# Side-chain swaps in a minibinder against a Levilactobacillus brevis DUF5626 protein

Target, a DUF5626 domain-containing protein from Levilactobacillus brevis: MWHKFIKATLCLVGMVTIGSITPTAQASKVVTSMPTVLRGTWHFNMDNENKNTYSFNKHSVKEVTKNGGYTDTTKSKLVKKLGNNEMKDIVVEKQHNGWYGMMWSGTDGILVIKPGNYKLHGKKYHVLYMRDLGWGGRMDKKITTYVAFTHNFSGVHTKSVSTKGMLK

Starting minibinder, 77 residues: MIRRPLNYEILLRRLREMKAESGPETARAIQILIEAFKSRIANGVPEGEAIRAVLLAAYLVRYSDPEDIPEILADVN

Computed backbone of the complex, before any changes:
Amino acid sequence: MWHKFIKATLCLVGMVTIGSITPTAQASKVVTSMPTVLRGTWHFNMDNENKNTYSFNKHSVKEVTKNGGYTDTTKSKLVKKLGNNEMKDIVVEKQHNGWYGMMWSGTDGILVIKPGNYKLHGKKYHVLYMRDLGWGGRMDKKITTYVAFTHNFSGVHTKSVSTKGMLK
Amino acid sequence: MIRRPLNYEILLRRLREMKAESGPETARAIQILIEAFKSRIANGVPEGEAIRAVLLAAYLVRYSDPEDIPEILADVN
């Protein structure tokens, strides 16, 4: 049953894609431009010396990572299909329950992002909950995320967020 | 954050390692992913796209209950 179901499902999804009458969630996950809710420049710290800035633009992503005295800057073009040019291209997926996934060409990196609201010092901010998934990492019903703000606040801010809909 | 290079050979190695570390249901699902990955490459699917689909499915399969695996594998096409 299991093997027959899986093989039939893979074949059916392939047939639906080829003979496409209606797109499925699988066929339409990849976005053609950066979702408006993600656009902007977002900051979070992993510790006092590890500072991260993500700029999400309509067709590109810029990542600036400061780690002690080192600054690393990468720029990637939003594409619909990944090539093999390491870090040159990025694909963005709209997933379920407000999750988005991002993958860079030629790497094992997966960044998961969920827009939300976060209270800091009595004030509510629009934020991105962000986590870079590591190969071999553990994922439960909740995942610890960094809270990314459009303001460059000091300190490390994290939130445990439900994984419902993530990567799906 | 540092992201490591990934290609066909590296992903296959990692999938085999993941399978060896997994319980029976997850290991069976990972074997299906390995077969799908090889088949997609053999059928001319661009390596980057085959890697993307399989990598995402592999993360989900490893951390999901067996009952959820069929829906996860449906995305590997």

In the starting model, the binder's N-terminal loop ran along the target's Gly106 to Gly109 loop and reached its acidic Glu63 and Asp132. Binder helix 3 crossed a mostly hydrophobic surface formed by target Leu82, Met103, Ile110, Trp135 and Leu167. All structures and binding effects described here were computed, and none was measured.

Each step made one or more swaps in the parent, meaning the best design up to that point.

## Around the target's Trp135

Step 1, Leu11Ala, was predicted to bind far more weakly than the starting design. Leu11, in binder helix 1, had rested against target Trp135, and with alanine there the binder could not be placed reliably. A methyl group was probably too short to reach the indole ring, and it may also have supported the binder's own fold less well. The starting design remained the parent.

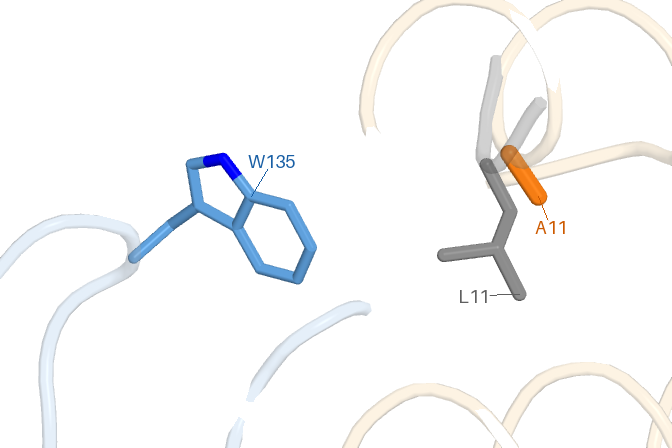
Leu11Ala beside target Trp135, with the variant laid onto the parent's pose, the old side chain in gray, the new one in orange and the target in blue. Only one of the repeated predictions is pictured each time, with dashes for its possible hydrogen bonds; the text follows the consensus of the predictions, so the two can differ.

Step 2 combined Leu55Tyr/Arg62Gln in helix 3, and predicted affinity was higher. Binder Tyr55 kept the leucine's contacts with target Met103, Asp108, Ile110 and Trp135 and added a hydrogen bond to the Asp108 backbone. Binder Arg62 had touched target Gly136 and bonded to the backbone of Gly137, whereas Gln62 had no lasting partner in the shifted pose. Tyrosine can suit a greasy patch with a polar rim, but neither swap was made alone, so the gain belonged to the pair. Both were carried forward.

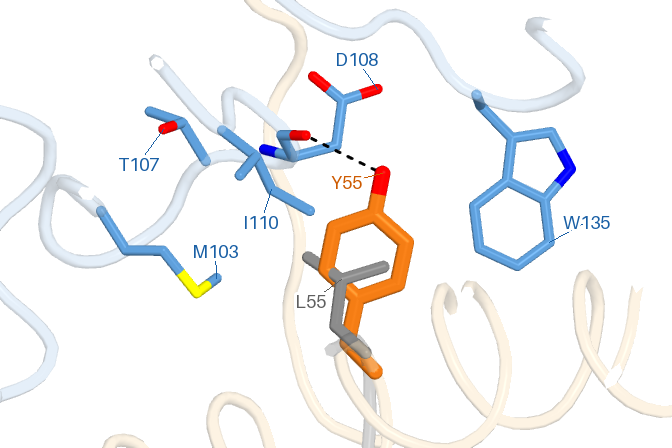
Leu55Tyr among target Met103, Thr107, Asp108, Ile110 and Trp135.

## The binder's N-terminal loop

With Arg3Val, step 3 was expected to give a much weaker binder. Binder Arg3 had formed salt bridges with target Glu63 and Asp132, hydrogen-bonded to Tyr54, and lain along Trp104, Thr107 and Gly109. The variant had no dependable binding mode, presumably because valine offered neither the reach nor the positive charge for this acidic pocket. Arginine stayed.

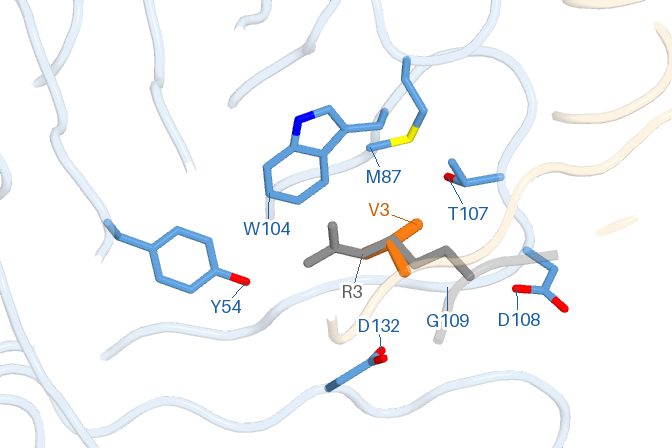
Arg3Val with target residues including Tyr54, Trp104, Thr107 and Asp132.

In step 4, Met1Phe/Leu6Thr was predicted to be very harmful. Binder Phe1 retained the methionine's contacts with target Phe44, Met46 and Asp132 and added others, including Leu111 and Tyr146, while its backbone bonded to Asn52, Tyr54 and Glu63. Binder Thr6, like the leucine, made a backbone hydrogen bond with target Gly106 and touched Thr107 and Asp108.

The pose moved, however. Binder Arg3 lost its salt bridge to target Asp132, and binder Arg4 lost a backbone hydrogen bond to target Asp108. The new contacts may have come at the cost of the loop's proper seating, though the blame could not be assigned to either swap. Neither was kept.

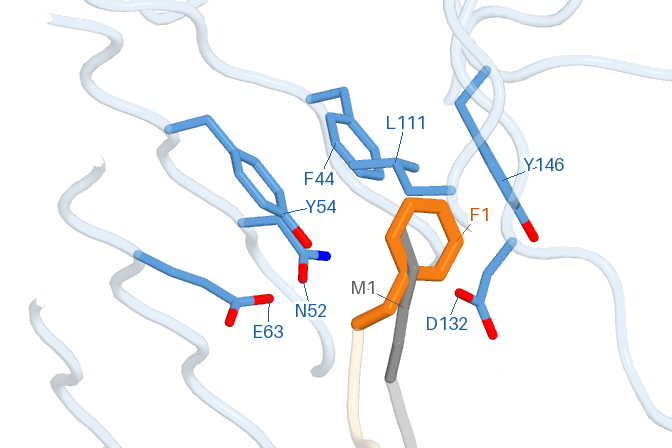
Met1Phe among target Phe44, Asn52, Tyr54, Glu63, Leu111, Asp132 and Tyr146.

Step 5 tried Arg3Asn, for which predicted affinity was far lower. No trustworthy complex emerged, and the parent was retained. Asparagine can form hydrogen bonds, but it is short and neutral. Taken with the valine result, this suggested that bridging target Glu63 and Asp132 called for length and charge together.

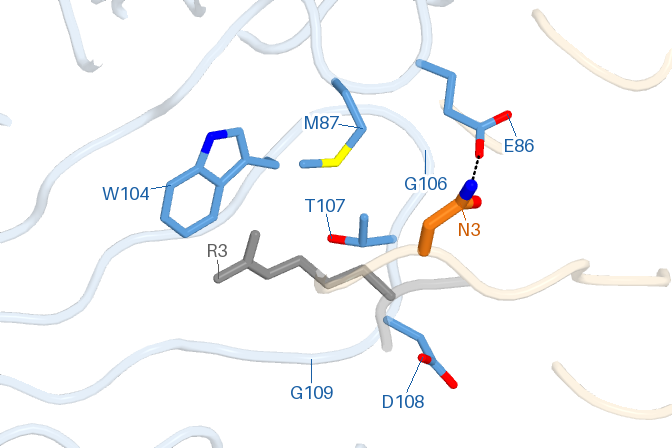
Arg3Asn near target Glu86, Met87, Trp104 and the Gly106 to Gly109 loop.

## The ends of helix 3 and binder position 6

Arg52Gln, in step 6, was predicted to bind more tightly. Arg52, early in binder helix 3, had formed a salt bridge with target Glu93 and leaned on Leu82, Val91 and Met103. Glutamine stayed against Leu82 and Val91 and hydrogen-bonded to the backbone of target Lys80 and Leu82. As the pose adjusted, the bond from binder Glu49 to target Leu82 became a backbone-to-backbone one. An amide matched to exposed backbone apparently served better than the salt bridge had. This variant became the parent.

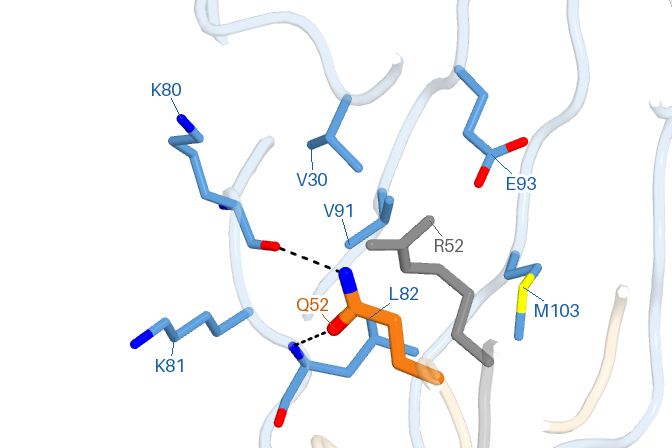
Arg52Gln with target Lys80, Lys81, Leu82, Val91, Glu93 and Met103.

Step 7 paired Leu6Thr/Tyr63Phe and was expected to yield a far weaker binder. In the parent, binder Leu6 lay along target Gly106 to Asp108. Binder Tyr63, at the far end of helix 3, bonded to the backbone of target Gly136 and Gly137 and contacted Arg138 and Met139. The variant could not be positioned with confidence. Losing the tyrosine hydroxyl, changing the loop residue, or both could have been responsible, and the pair was dropped.

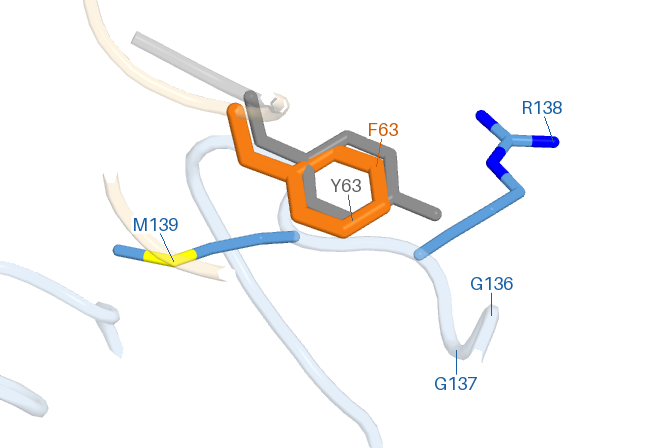
Tyr63Phe, laid onto the parent's pose, beside target Gly136, Gly137, Arg138 and Met139.

For step 8, Leu6Glu alone, the prediction was much weaker binding. The model settled on no reliable arrangement. Since binder Leu6 had sat against target Thr107 and Asp108, glutamate would have replaced a nonpolar contact with a negative charge next to an aspartate, a plausible cause of the loss. Leucine was kept.

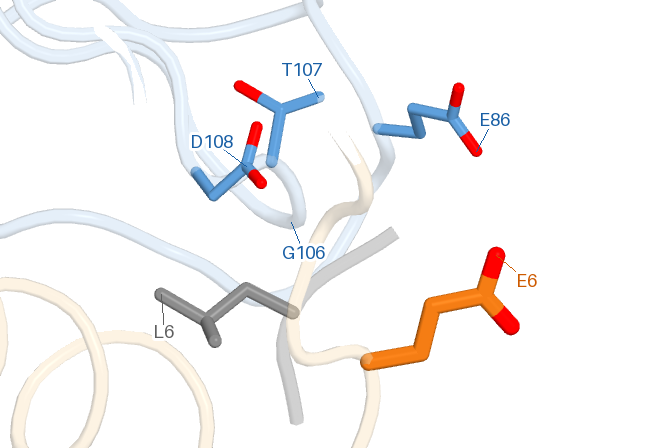
Leu6Glu, overlaid on the parent's pose, with target Glu86, Gly106, Thr107 and Asp108.

## The middle of helix 3

Step 9, Tyr55Asn, was predicted to be harmless, with about the same affinity as the parent. Binder Asn55 touched only target Met103, giving up Asp108, Ile110 and Trp135 along with the tyrosine's hydrogen bond. In the shifted pose, the backbone of binder Met1 bonded to target Asn52 and Glu63, and binder Leu11 regained contact with target Trp135, which may have compensated. The aromatic ring thus seemed dispensable, but with no gain from the swap, Tyr55 stayed.

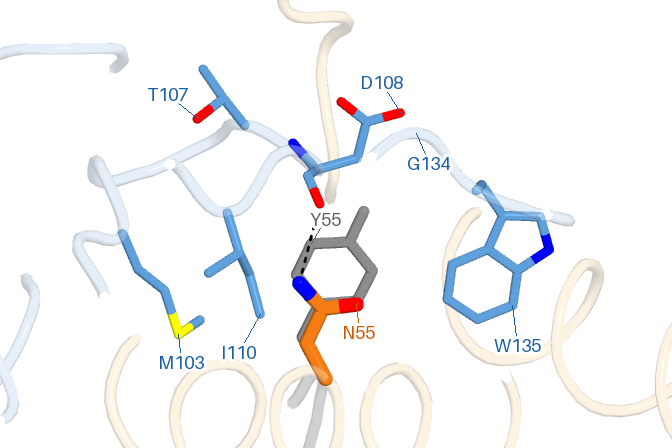
Tyr55Asn among target Met103, Thr107, Asp108, Ile110, Gly134 and Trp135.

Ala58Phe/Tyr59Leu, in step 10, left predicted affinity essentially unchanged. Binder Tyr59 had contacted target Ile110, Leu133, Trp135 and Leu167 and bonded to the Gly137 backbone, while leucine reached only Ile110. Binder Phe58, however, met target Trp135, where alanine had made no lasting contact. The pose shifted, again bringing binder Leu11 to that tryptophan but breaking the salt bridge from binder Arg3 to target Asp132. One ring may have partly stood in for the other. The parent did not change.

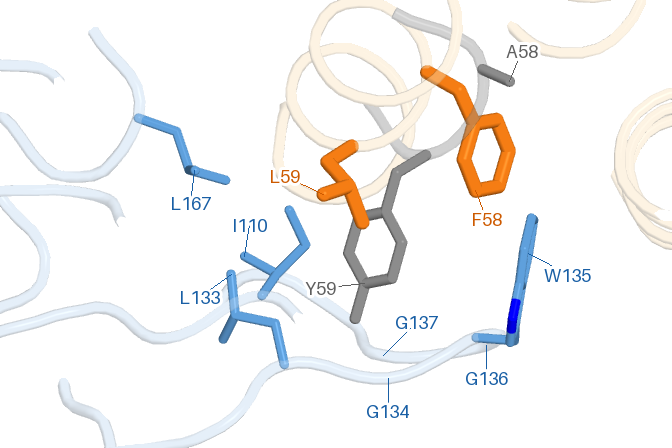
Ala58Phe/Tyr59Leu with target Ile110, Leu167 and the stretch from Leu133 to Gly137.

## Along the target's Lys81 and Thr107 loops

In step 11, Leu6Thr/Glu35Asp was predicted to bind far more weakly. Glu35, in binder helix 2, had no persistent target contact, whereas binder Leu6 adjoined target Gly106 to Asp108. The variant gave no credible docked structure and was discarded. Every variant containing Thr6 had now fared badly, which cast suspicion on that small, beta-branched residue. It was never tested alone, though, and aspartate could also have destabilized helix 2.

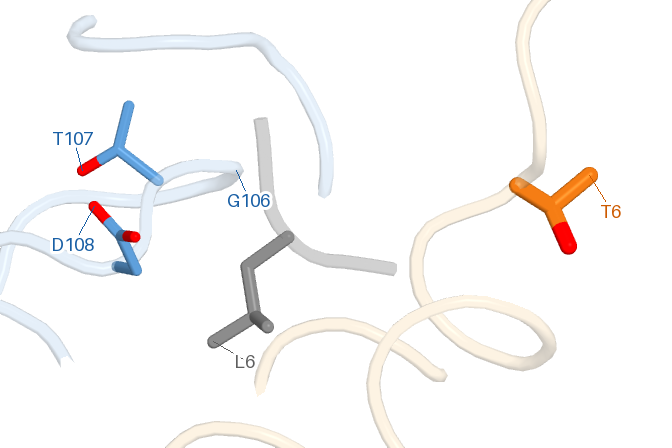
Leu6Thr, laid onto the parent's pose, next to target Gly106, Thr107 and Asp108.

Step 12 reversed a charge with Glu49Lys, and predicted affinity fell sharply. Binder Glu49, near the start of helix 3, had lain against target Lys81 and shared a backbone hydrogen bond with Leu82. With lysine, the binder's placement became uncertain. Either residue could in principle make that backbone bond, so repulsion from target Lys81 was the likelier explanation. Glutamate remained.

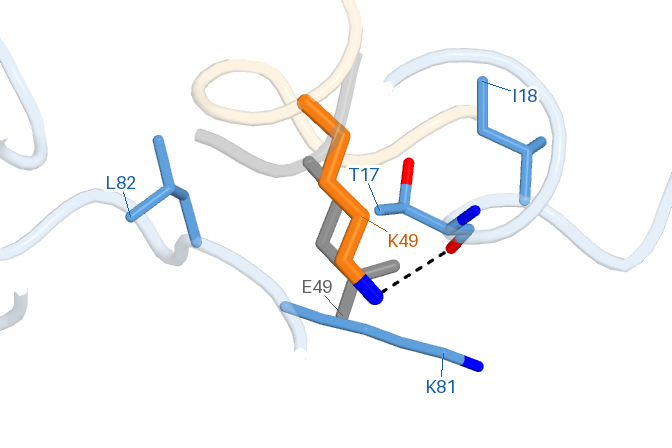
Glu49Lys with target Thr17, Ile18, Lys81 and Leu82.

Gln52Ile, in step 13, was expected to be a much weaker binder. Binder Ile52 still touched target Leu82 but lost Val91 and the hydrogen bonds to the Lys80 and Leu82 backbone. The binder also moved, separating its Tyr55 from target Met103 and its Tyr59 from target Ile110. Of the residues tried at this position, only glutamine bonded to that stretch of backbone, which probably explained its advantage. It was retained.

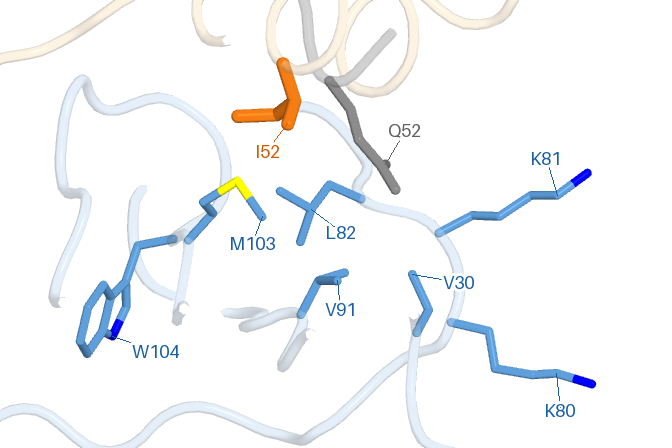
Gln52Ile near target Lys80, Lys81, Leu82, Val91 and Met103.

Step 14 introduced Leu6Lys, which was predicted to be strongly harmful. No convincing pose replaced the parent's, in which binder Leu6 nestled against target Thr107 and Asp108. Lysine might have paired with that aspartate, yet like glutamate it did poorly. Charge repulsion alone therefore could not account for this position, and leucine's nonpolar shape seemed to matter more. The swap was rejected.

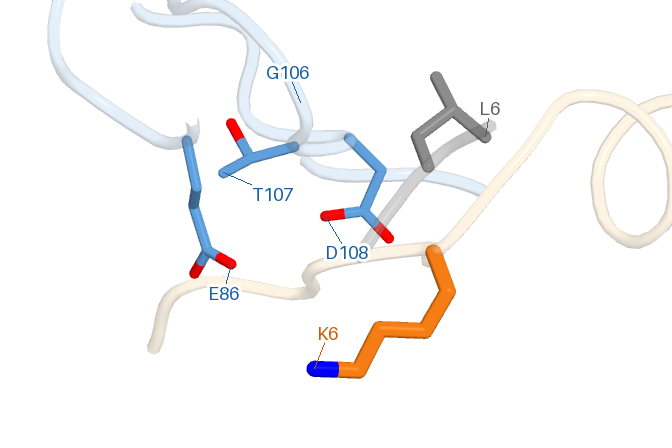
Leu6Lys, overlaid on the parent's pose, beside target Glu86, Gly106, Thr107 and Asp108.

## Position 57 of helix 3

With Ala57Lys, the step 15 variant was predicted to bind far more tightly. Neither alanine nor lysine at binder position 57 held a steady contact with the target, so direct contacts did not explain the result. The pose shifted, bringing binder Leu60, Gln62 and Tyr63 against target Met166, Met139 and Ile143, respectively. Meanwhile binder Arg14 and Tyr55 left target Trp135, and binder Glu49 lost its backbone bond to target Leu82. Lysine may have acted indirectly, by favoring a different seating of helix 3. The variant became the parent.

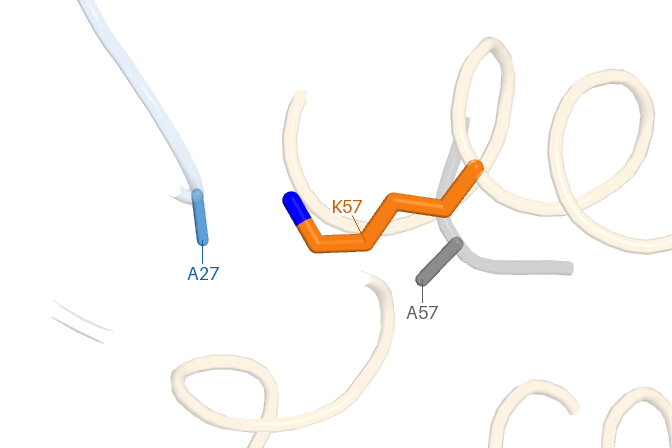
Ala57Lys shown with target Ala27.

Step 16 made the swap Lys57Ser, and predicted affinity was lower. Serine likewise had no stable target partner, but the surrounding changes reversed. The newly gained contacts with target Met166, Met139 and Ile143 disappeared, and those with Trp135 and Leu82 returned. This supported a link between binder Lys57 and the altered seating, without revealing a mechanism. Lysine was kept.

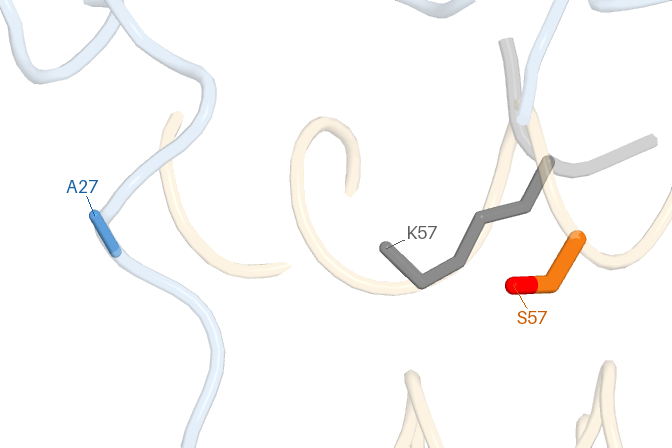
Lys57Ser shown with target Ala27.

## The interface as a whole

The best design overall came from step 15. It carried Arg52Gln/Leu55Tyr/Ala57Lys/Arg62Gln, had a confidently modelled interface, and was expected to be a far stronger binder than the starting design.

Final sequence: MIRRPLNYEILLRRLREMKAESGPETARAIQILIEAFKSRIANGVPEGEAIQAVYLKAYLVQYSDPEDIPEILADVN

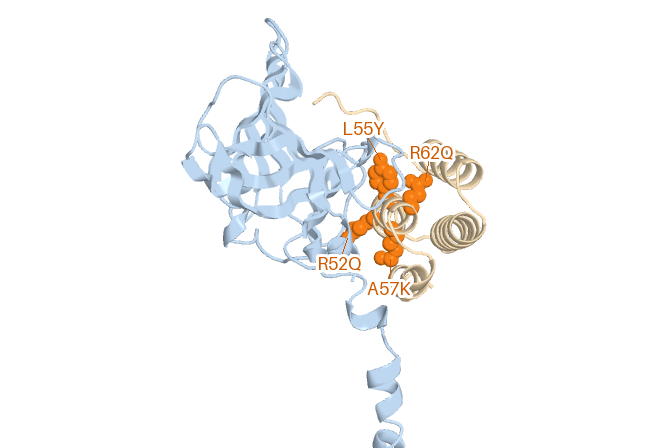
The final complex, with the target in pale blue, the binder in pale orange and the side chains that differ from the start as orange spheres.

In the binder's N-terminal loop, the predictions favored a long, positive Arg3 reaching target Glu63 and a nonpolar Leu6 against target Thr107 and Asp108, with backbone hydrogen bonds joining the loops. Early in helix 3, they favored an acidic Glu49 beside target Lys81 and the amide of Gln52 facing the target's Lys80 and Leu82 backbone.

Farther along, binder Tyr55, Leu56, Tyr59, Leu60 and Tyr63 covered the target's hydrophobic surface. This region allowed some latitude, tolerating asparagine at binder position 55, or phenylalanine at 58 together with leucine at 59. Lysine was preferred at 57 despite having no steady target contact, and Gln62 was favored only as part of a pair with Tyr55.

The predictions argued against short neutral residues at binder position 3, either charge at 6 (and possibly threonine), lysine at 49 and isoleucine at 52. They also disfavored trimming binder Leu11 to alanine, at least in the starting design.